Swaps in a minibinder against a myosin light chain

The target is myosin-2 essential light chain-like, from Malacalcyonacea.

Target sequence: MSVFSDLKIEEYREAFQLFDTVGDGKIECSESGDVIRSLDFNPASEEIKKVVIDIDPKGIKRITFEEFLPILHAVAQKCPKKPKPEEFFEGLKVFDKDGYGVVLSGELRQVLTSLGDKLTDDECDVLFREVEDKKGRINIEEFVKMVLSG

Starting binder: SIKEELEEELKELREEFEDMVYYMSNRLEYMKENGDDEEDVEEYAEEFRRKFLEMGLKIIKTYARVLTN

Modelled complex:
């Protein structure tokens, strides 16, 4: 059973097929890295070499898509992942002393009005109106989503 | 317009932030997995945290200004 969704599997198959220049349903095992990079993974060359050498130590093997998928899976587990929204403001978690994923708007205001290119209090009022509850609390995850997508 | 200029700046900042986080977090993880010296790893982690906060604050401030214009 594949750990990838059916939609992802078809995307990966299409990329694989572009590298099958012979048209026999196979690629050189050594080409696996090129296919993986075409899918917007950004693996270290050493990680690709480790996986490929385990399967094709002499560099002569041609592999099917079904043989390629385990290689992709192994590399993807060690490959850079797209950042999640909550990771974008990891530095703000210093204000979340209780670990509930919230920060006080007053603490954010102090930072935003005091450092660098300072916001005005009016700009802070507009910013916080959408996300602040009655007790002056802001959910970090919702705040990040608003700021990054809004 | 001022609002359109801010929206363009925000789009660019969001893209730059995502690229920085993607690159630096993956570089940090690679350094840890490949046994780089712990002092070098911590120095890079501190640089990542500093850039994370700096760029995150720019995005927050620009977003607030879009809302006010």
């Amino acid at each position: 059973m594949s750990v990838f969704s059916d939609l992802k599997i078809e995307e990966y198959r299409e990329a694989f097929q572009l590298f099958d220049t012979v048209g026999d349903g196979k690629i050189e095992c050594s080409e696996s890295g090129d296919v993986i990079r075409s899918l917007d993974f950004n693996p270290a060359s050493e990680e690709i070499k480790k996986v490929v050498i385990d399967i094709d130590p002499k560099g002569i093997k041609r592999i099917t898509f079904e043989e390629f998928l385990p290689i992709l899976h192994a590399v993807a587990q060690k490959c850079p992942k797209k950042p999640k929204p909550e990771e974008f403001f990891e530095g703000l978690k210093v204000f979340d002393k209780d670990g509930y994923g919230v920060v006080l708007s007053g603490e954010l205001r102090q930072v935003l009005t005091s450092l660098g290119d300072k916001l005005t209090d009016d700009e802070c009022d507009v910013l916080f109106r959408e996300v602040e509850d009655k007790k002056g609390r802001i959910n970090i995850e919702e705040f990040v989503k608003m700021v990054l997508s809004g | 317009s001022i609002k359109e200029e801010l929206e363009e700046e925000l789009k660019e900042l969001r893209e730059e932030f995502e690229d920085m986080v993607y690159y630096m977090s993956n570089r940090l993880e690679y350094m840890k997995e490949n046994g780089d010296d712990e002092e070098d790893v911590e120095e890079y982690a501190e640089e990542f945290r500093r850039k994370f906060l700096e760029m995150g604050l720019k995005i927050i401030k620009t977003y607030a200004r879009v809302l006010t214009n």

All structures and binding effects here, however plausible, are computed predictions rather than measurements.

The first candidate is A64R/L67F, in the binder's second helix. A64 rests against target L119 and L127, and L67 against target V126. This variant is expected to bind far more weakly than the starting design, which remains the parent. No reliable placement emerges. Arginine may be too large and polar for the space between the leucines, though the swaps cannot be separated.

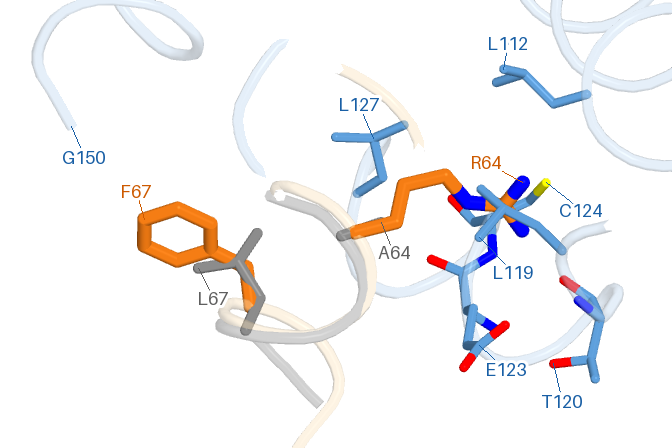
A64R/L67F laid onto the parent's pose near target L119, E123 and L127, with old side chains gray, new ones orange and target residues blue. Here and below, any dashes link polar atoms that lie close in one sampled model; the text follows the consensus of the predictions, so the two can differ.

Next is N26D, in the first helix, where the asparagine touches target P80. By prediction, the mutant should bind much as the parent does, and it is not kept. Aspartate finds no lasting partner, so the proline contact seems to matter little.

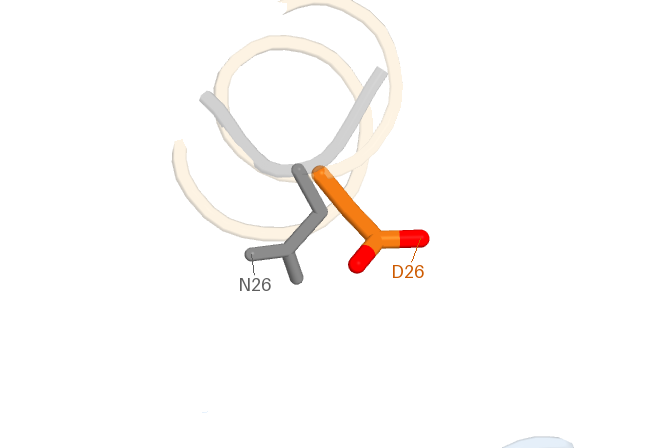
N26D, with the old binder laid onto the new pose and no target residue close enough to draw.

L57P replaces a second-helix leucine that lies against target V111. The resulting sequence is predicted to bind much more loosely and is dropped. Its position on the target becomes uncertain. Proline removes hydrophobic bulk and tends to break helices, and either could be responsible.

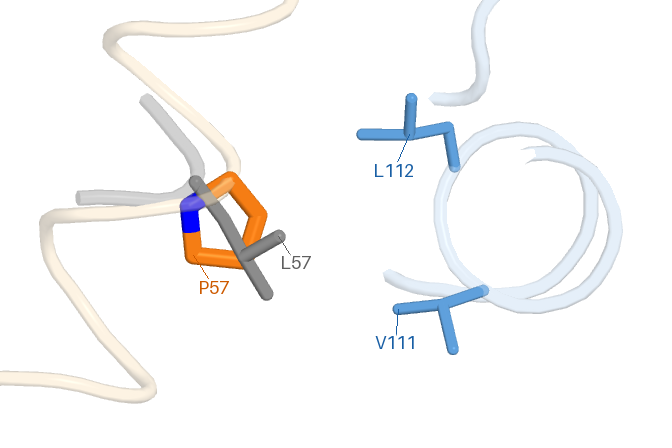
L57P laid onto the parent's pose beside target V111 and L112.

I60V shortens a second-helix side chain nestled among target F89, L112, F143 and V147. Predicted binding strength persists, and the parent stays. Valine trades F89 for F88 and keeps the rest, suggesting that this hydrophobic pocket accepts either branched residue.

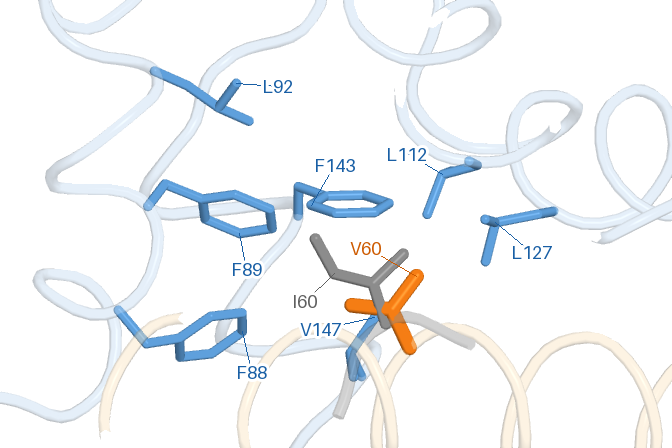
I60V among target F88, F89, L112, F143 and V147.

L57F/K61P pairs the V111 contact with a lysine one turn along, which touches target L112, D117 and L119 and hydrogen bonds to the backbone of L115 and D117. There is reason to expect weaker binding, so neither swap is kept. F57 reaches V111 and L112, but P61 retains only contact with D117 and L119. The binder shifts, losing contacts with target P83, E87 and L148. The missing hydrogen bonds are a plausible cause, although the larger ring may contribute.

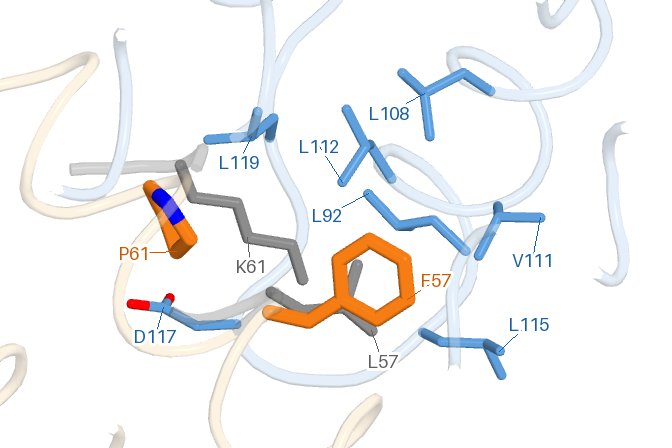
L57F/K61P near target V111, L112, L115, D117 and L119.

Y30Q changes a first-helix residue with no lasting target contact. The model has this variant binding about the same, and the parent stands. Glutamine finds no partner either, as suits a position outside the interface.

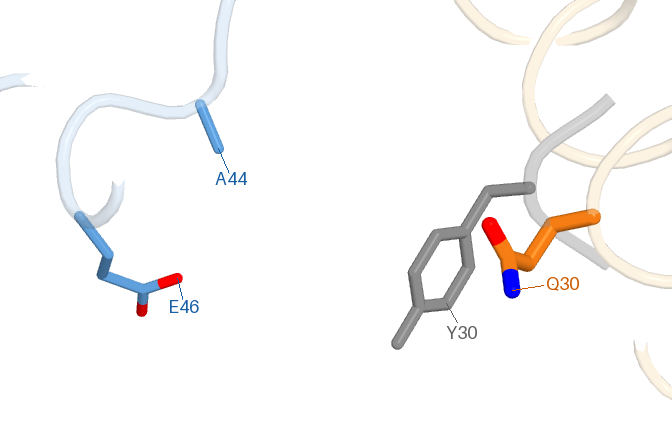
Y30Q with target A44 and E46.

L57A returns to the binder leucine beside target V111. This variant is expected to bind far more weakly than the parent and is set aside. It has no dependable pose. Since alanine suits helices, the result points to a need for hydrophobic bulk here, which proline also lacks.

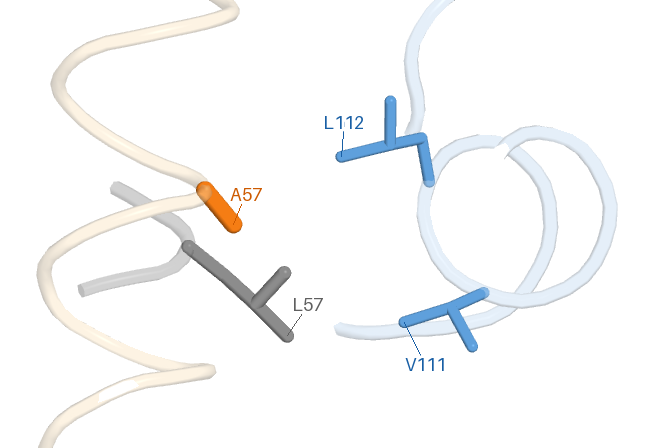
L57A beside target V111 and L112.

F17K/I60V alters a first-helix ring that contacts target F88, along with the isoleucine in the F143 pocket. As modelled, the mutant should bind less avidly, and it is dropped. K17 only grazes target L148, V60 keeps just L112 and F143, and binder R14 and I59 lose target S149 and L148, respectively. I60V is neutral alone, so the likelier cause is replacing an aromatic ring with a charge in hydrophobic surroundings.

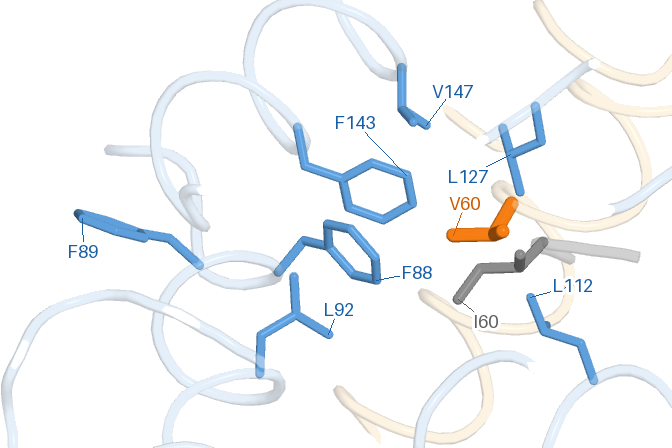
The I60V swap of this pair, among target F88, L112, F143 and V147.

F52A removes a second-helix ring lying against target E87, F88 and F89. The sequence is predicted to bind more tightly and becomes the parent. Alanine makes no lasting contact, so new interactions at this position do not explain the gain. The ring may have crowded this stretch of target helix.

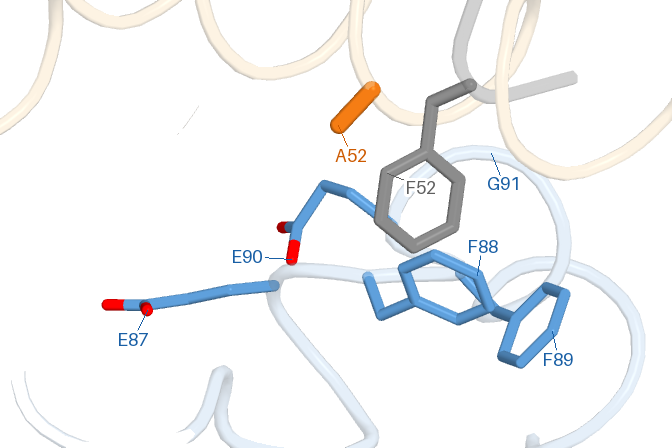
F52A beside target residues E87 through G91.

F17Y adds a hydroxyl to the binder ring that now touches target F88 and L148. Predicted binding strength holds level, and F17 stays. Tyrosine still meets F88 and hydrogen bonds to its backbone, but loses L148. The preserved ring probably explains the tolerance.

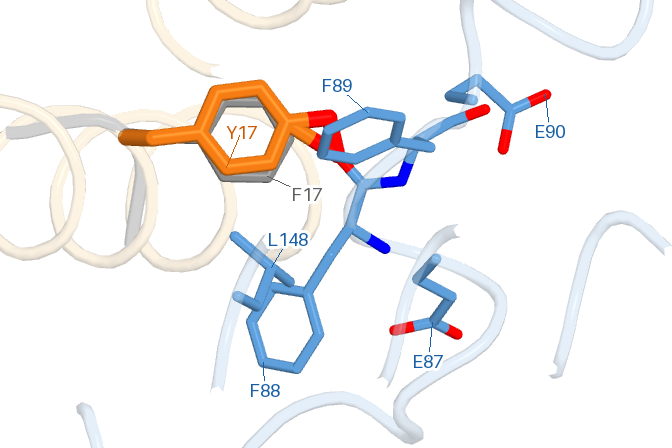
F17Y near target F88 and L148, with the old binder laid onto the new pose.

E18Y/E33D changes two first-helix glutamates, neither in steady contact with the target. There is reason to expect stronger binding, and both swaps enter the parent. Y18 settles against target F88, while D33 remains unengaged. Binder S25 gains a hydrogen bond to target E87, and N26 one to the backbone of K81. Extra aromatic contact with F88 is an appealing explanation, but neither swap is tried alone.

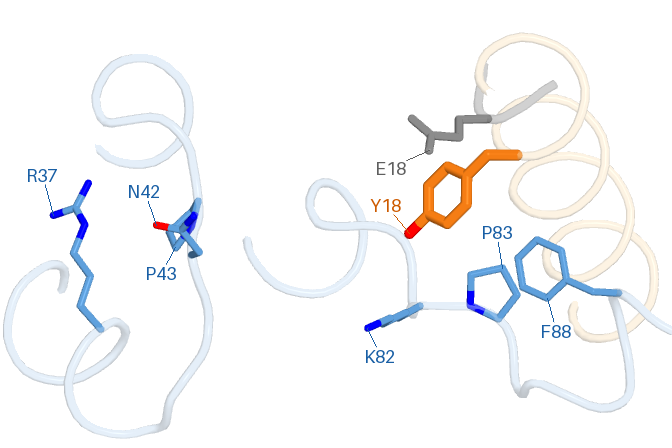
The E18Y swap of this pair, near target K82, P83 and F88.

F17A strips away the binder ring that meets target F88 and L148. The model has this variant binding worse, so it is not kept. Alanine only brushes F88, and binder I59 loses L148. New contacts between binder Y22 and target N42 evidently do not compensate. Together with the lysine and tyrosine results, this suggests that position 17 needs a large ring.

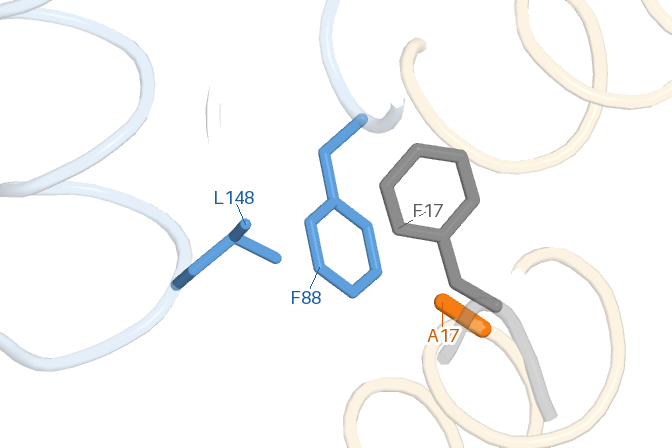
F17A with target F88 and L148.

R14L replaces a first-helix arginine that hydrogen bonds to the backbone of target V147 and L148 and lies against L148 and S149. The variant is predicted to show weaker binding than the parent and is dropped. Leucine makes only glancing contact with V147 and L148, binder I59 loses both, and the bond from binder S25 to E87 disappears. Arginine probably caps the free carbonyls at the end of this target helix, which leucine cannot do.

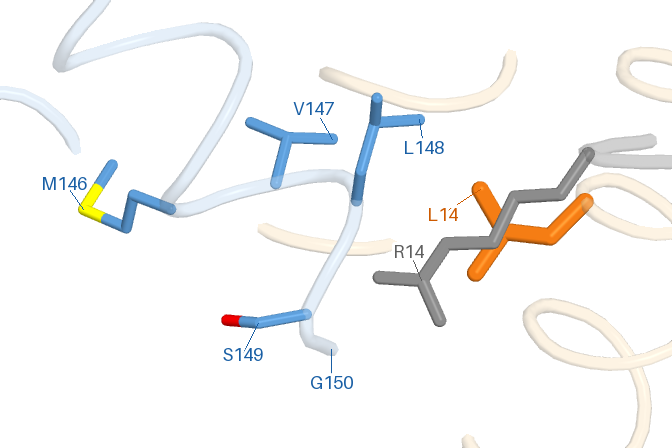
R14L beside target residues M146 through G150.

K61L changes the binder lysine that touches target L112, D117 and L119 and bonds to the backbone of L115 and D117. The mutant is expected to bind far less avidly, so the parent stays. Leucine keeps only L119, the pose moves, and first-helix contacts with target F88 and P83 vanish. As with proline here, losing the amine that grips the loop backbone appears to unseat the binder.

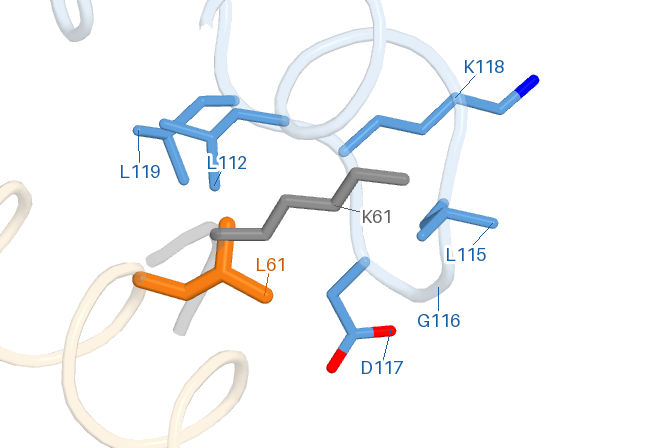
K61L beside target L112 and the loop from L115 to L119.

V21I/R65F edits both helices. V21 touches target P83, E87 and F88. R65 forms salt bridges with target D117 and E123, bonds to the backbone of D117 and K118, and rests on L119. The sequence is predicted to bind more loosely and is set aside. I21 retains only F88, while F65 touches D117, L119 and E123 without polar bonds. Binder I60 gains F89, but first-helix links to K81, P83 and E87 fall away. Losing charge pairing at an acidic patch likely hurts, though V21I may share the blame.

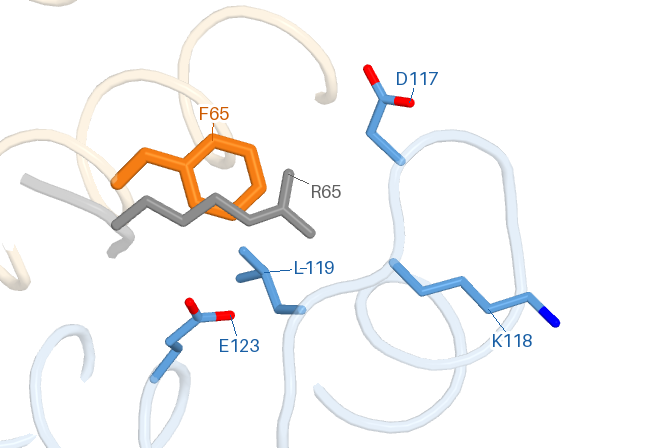
The R65F swap of this pair, with target D117, K118, L119 and E123.

L57I/L67D changes the binder leucines against target V111 and V126. Predicted binding strength shrinks, and neither swap is kept. I57 meets L112 instead of V111, and D67 still touches V126. Binder V21, S25 and Y63 lose links to target F88, E87 and G150, respectively. The altered branching at 57, a charge against valine, or both could be at fault.

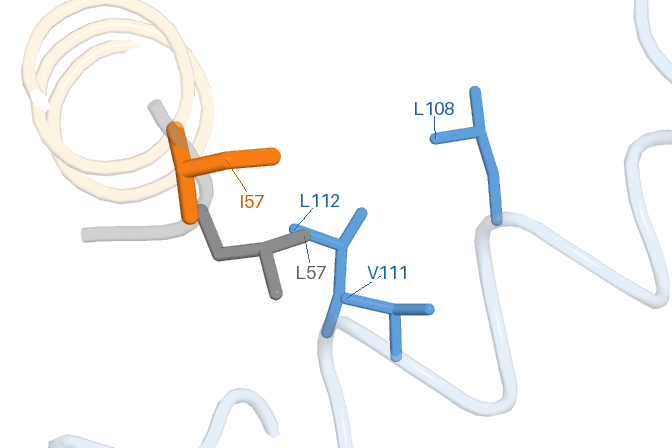
The L57I swap of this pair, near target L108, V111 and L112.

G56L adds a side chain in the second helix, where glycine has no steady target contact. There is reason to expect stronger binding, and this candidate becomes the parent. Leucine lightly touches target F88, G91, L92 and V144, while the bond from binder S25 to E87 is lost. Such faint contacts explain the gain only partly. Leucine may fill a hydrophobic gap and also steady the helix better than glycine.

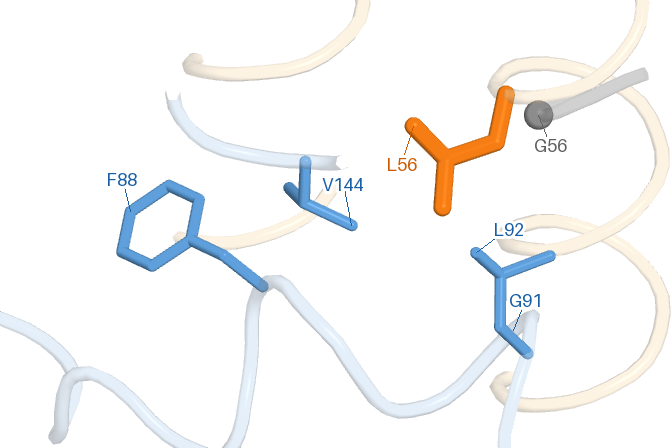
G56L among target F88, G91, L92 and V144.

F48Y/A52Q changes two second-helix residues: F48 lies against target E87 and E90, and A52 grazes G91. The model has this variant binding about the same, so the parent stays. Y48 hydrogen bonds to E87. Q52 bonds to the backbone of E87 and G91 and touches E90 and G91, while binder R49 loses E90. The new bonds may merely offset lost contacts and displaced water.

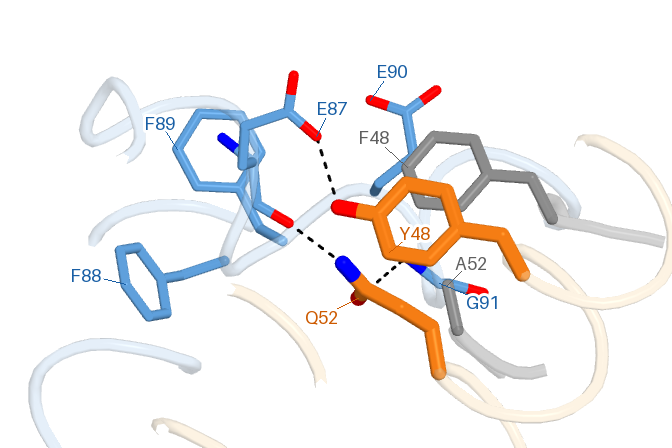
F48Y/A52Q beside target residues E87 through G91.

The best design carries E18Y/E33D/F52A/G56L. It has a confidently modelled interface and is predicted to bind far better than the start.

Final binder: SIKEELEEELKELREEFYDMVYYMSNRLEYMKDNGDDEEDVEEYAEEFRRKALEMLLKIIKTYARVLTN

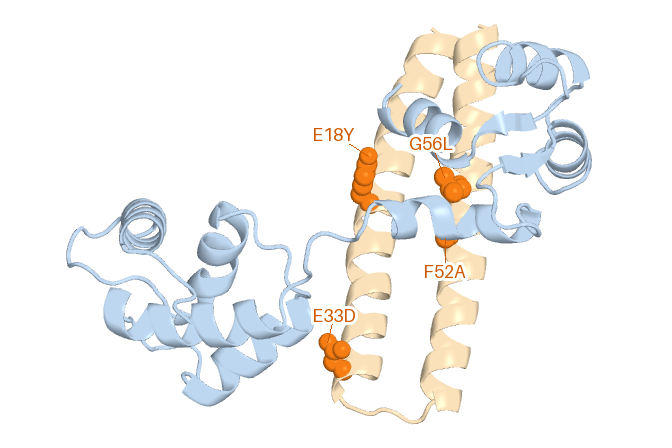
The final complex, with the target pale blue, the binder pale orange and side chains that differ from the start as orange spheres.

For this target, the predictions favor a hydrophobic binder face flanked by positive side chains. The face wants an aromatic ring at 17 against target F88, leucine at 57 against V111, and isoleucine or valine at 60 among L112, F143 and V147. Leucine is preferred to glycine at 56, and tyrosine at 18 probably helps. At the edges, binder R14 bonds to the backbone of target V147 and L148, and K61 to that of L115 and D117. Binder R65 pairs with target D117 and E123, and, like small A64 and hydrophobic L67, seems worth keeping, though the evidence for these comes only from paired swaps.

The predictions argue against phenylalanine at 52, alanine at 17 or 57, proline in the second helix's binding stretch, and hydrophobic replacements for the basic anchors. Binder positions 26 and 30 tolerate the swaps tried, and extra hydrogen bonds at 17, 48 and 52 bring no predicted gain.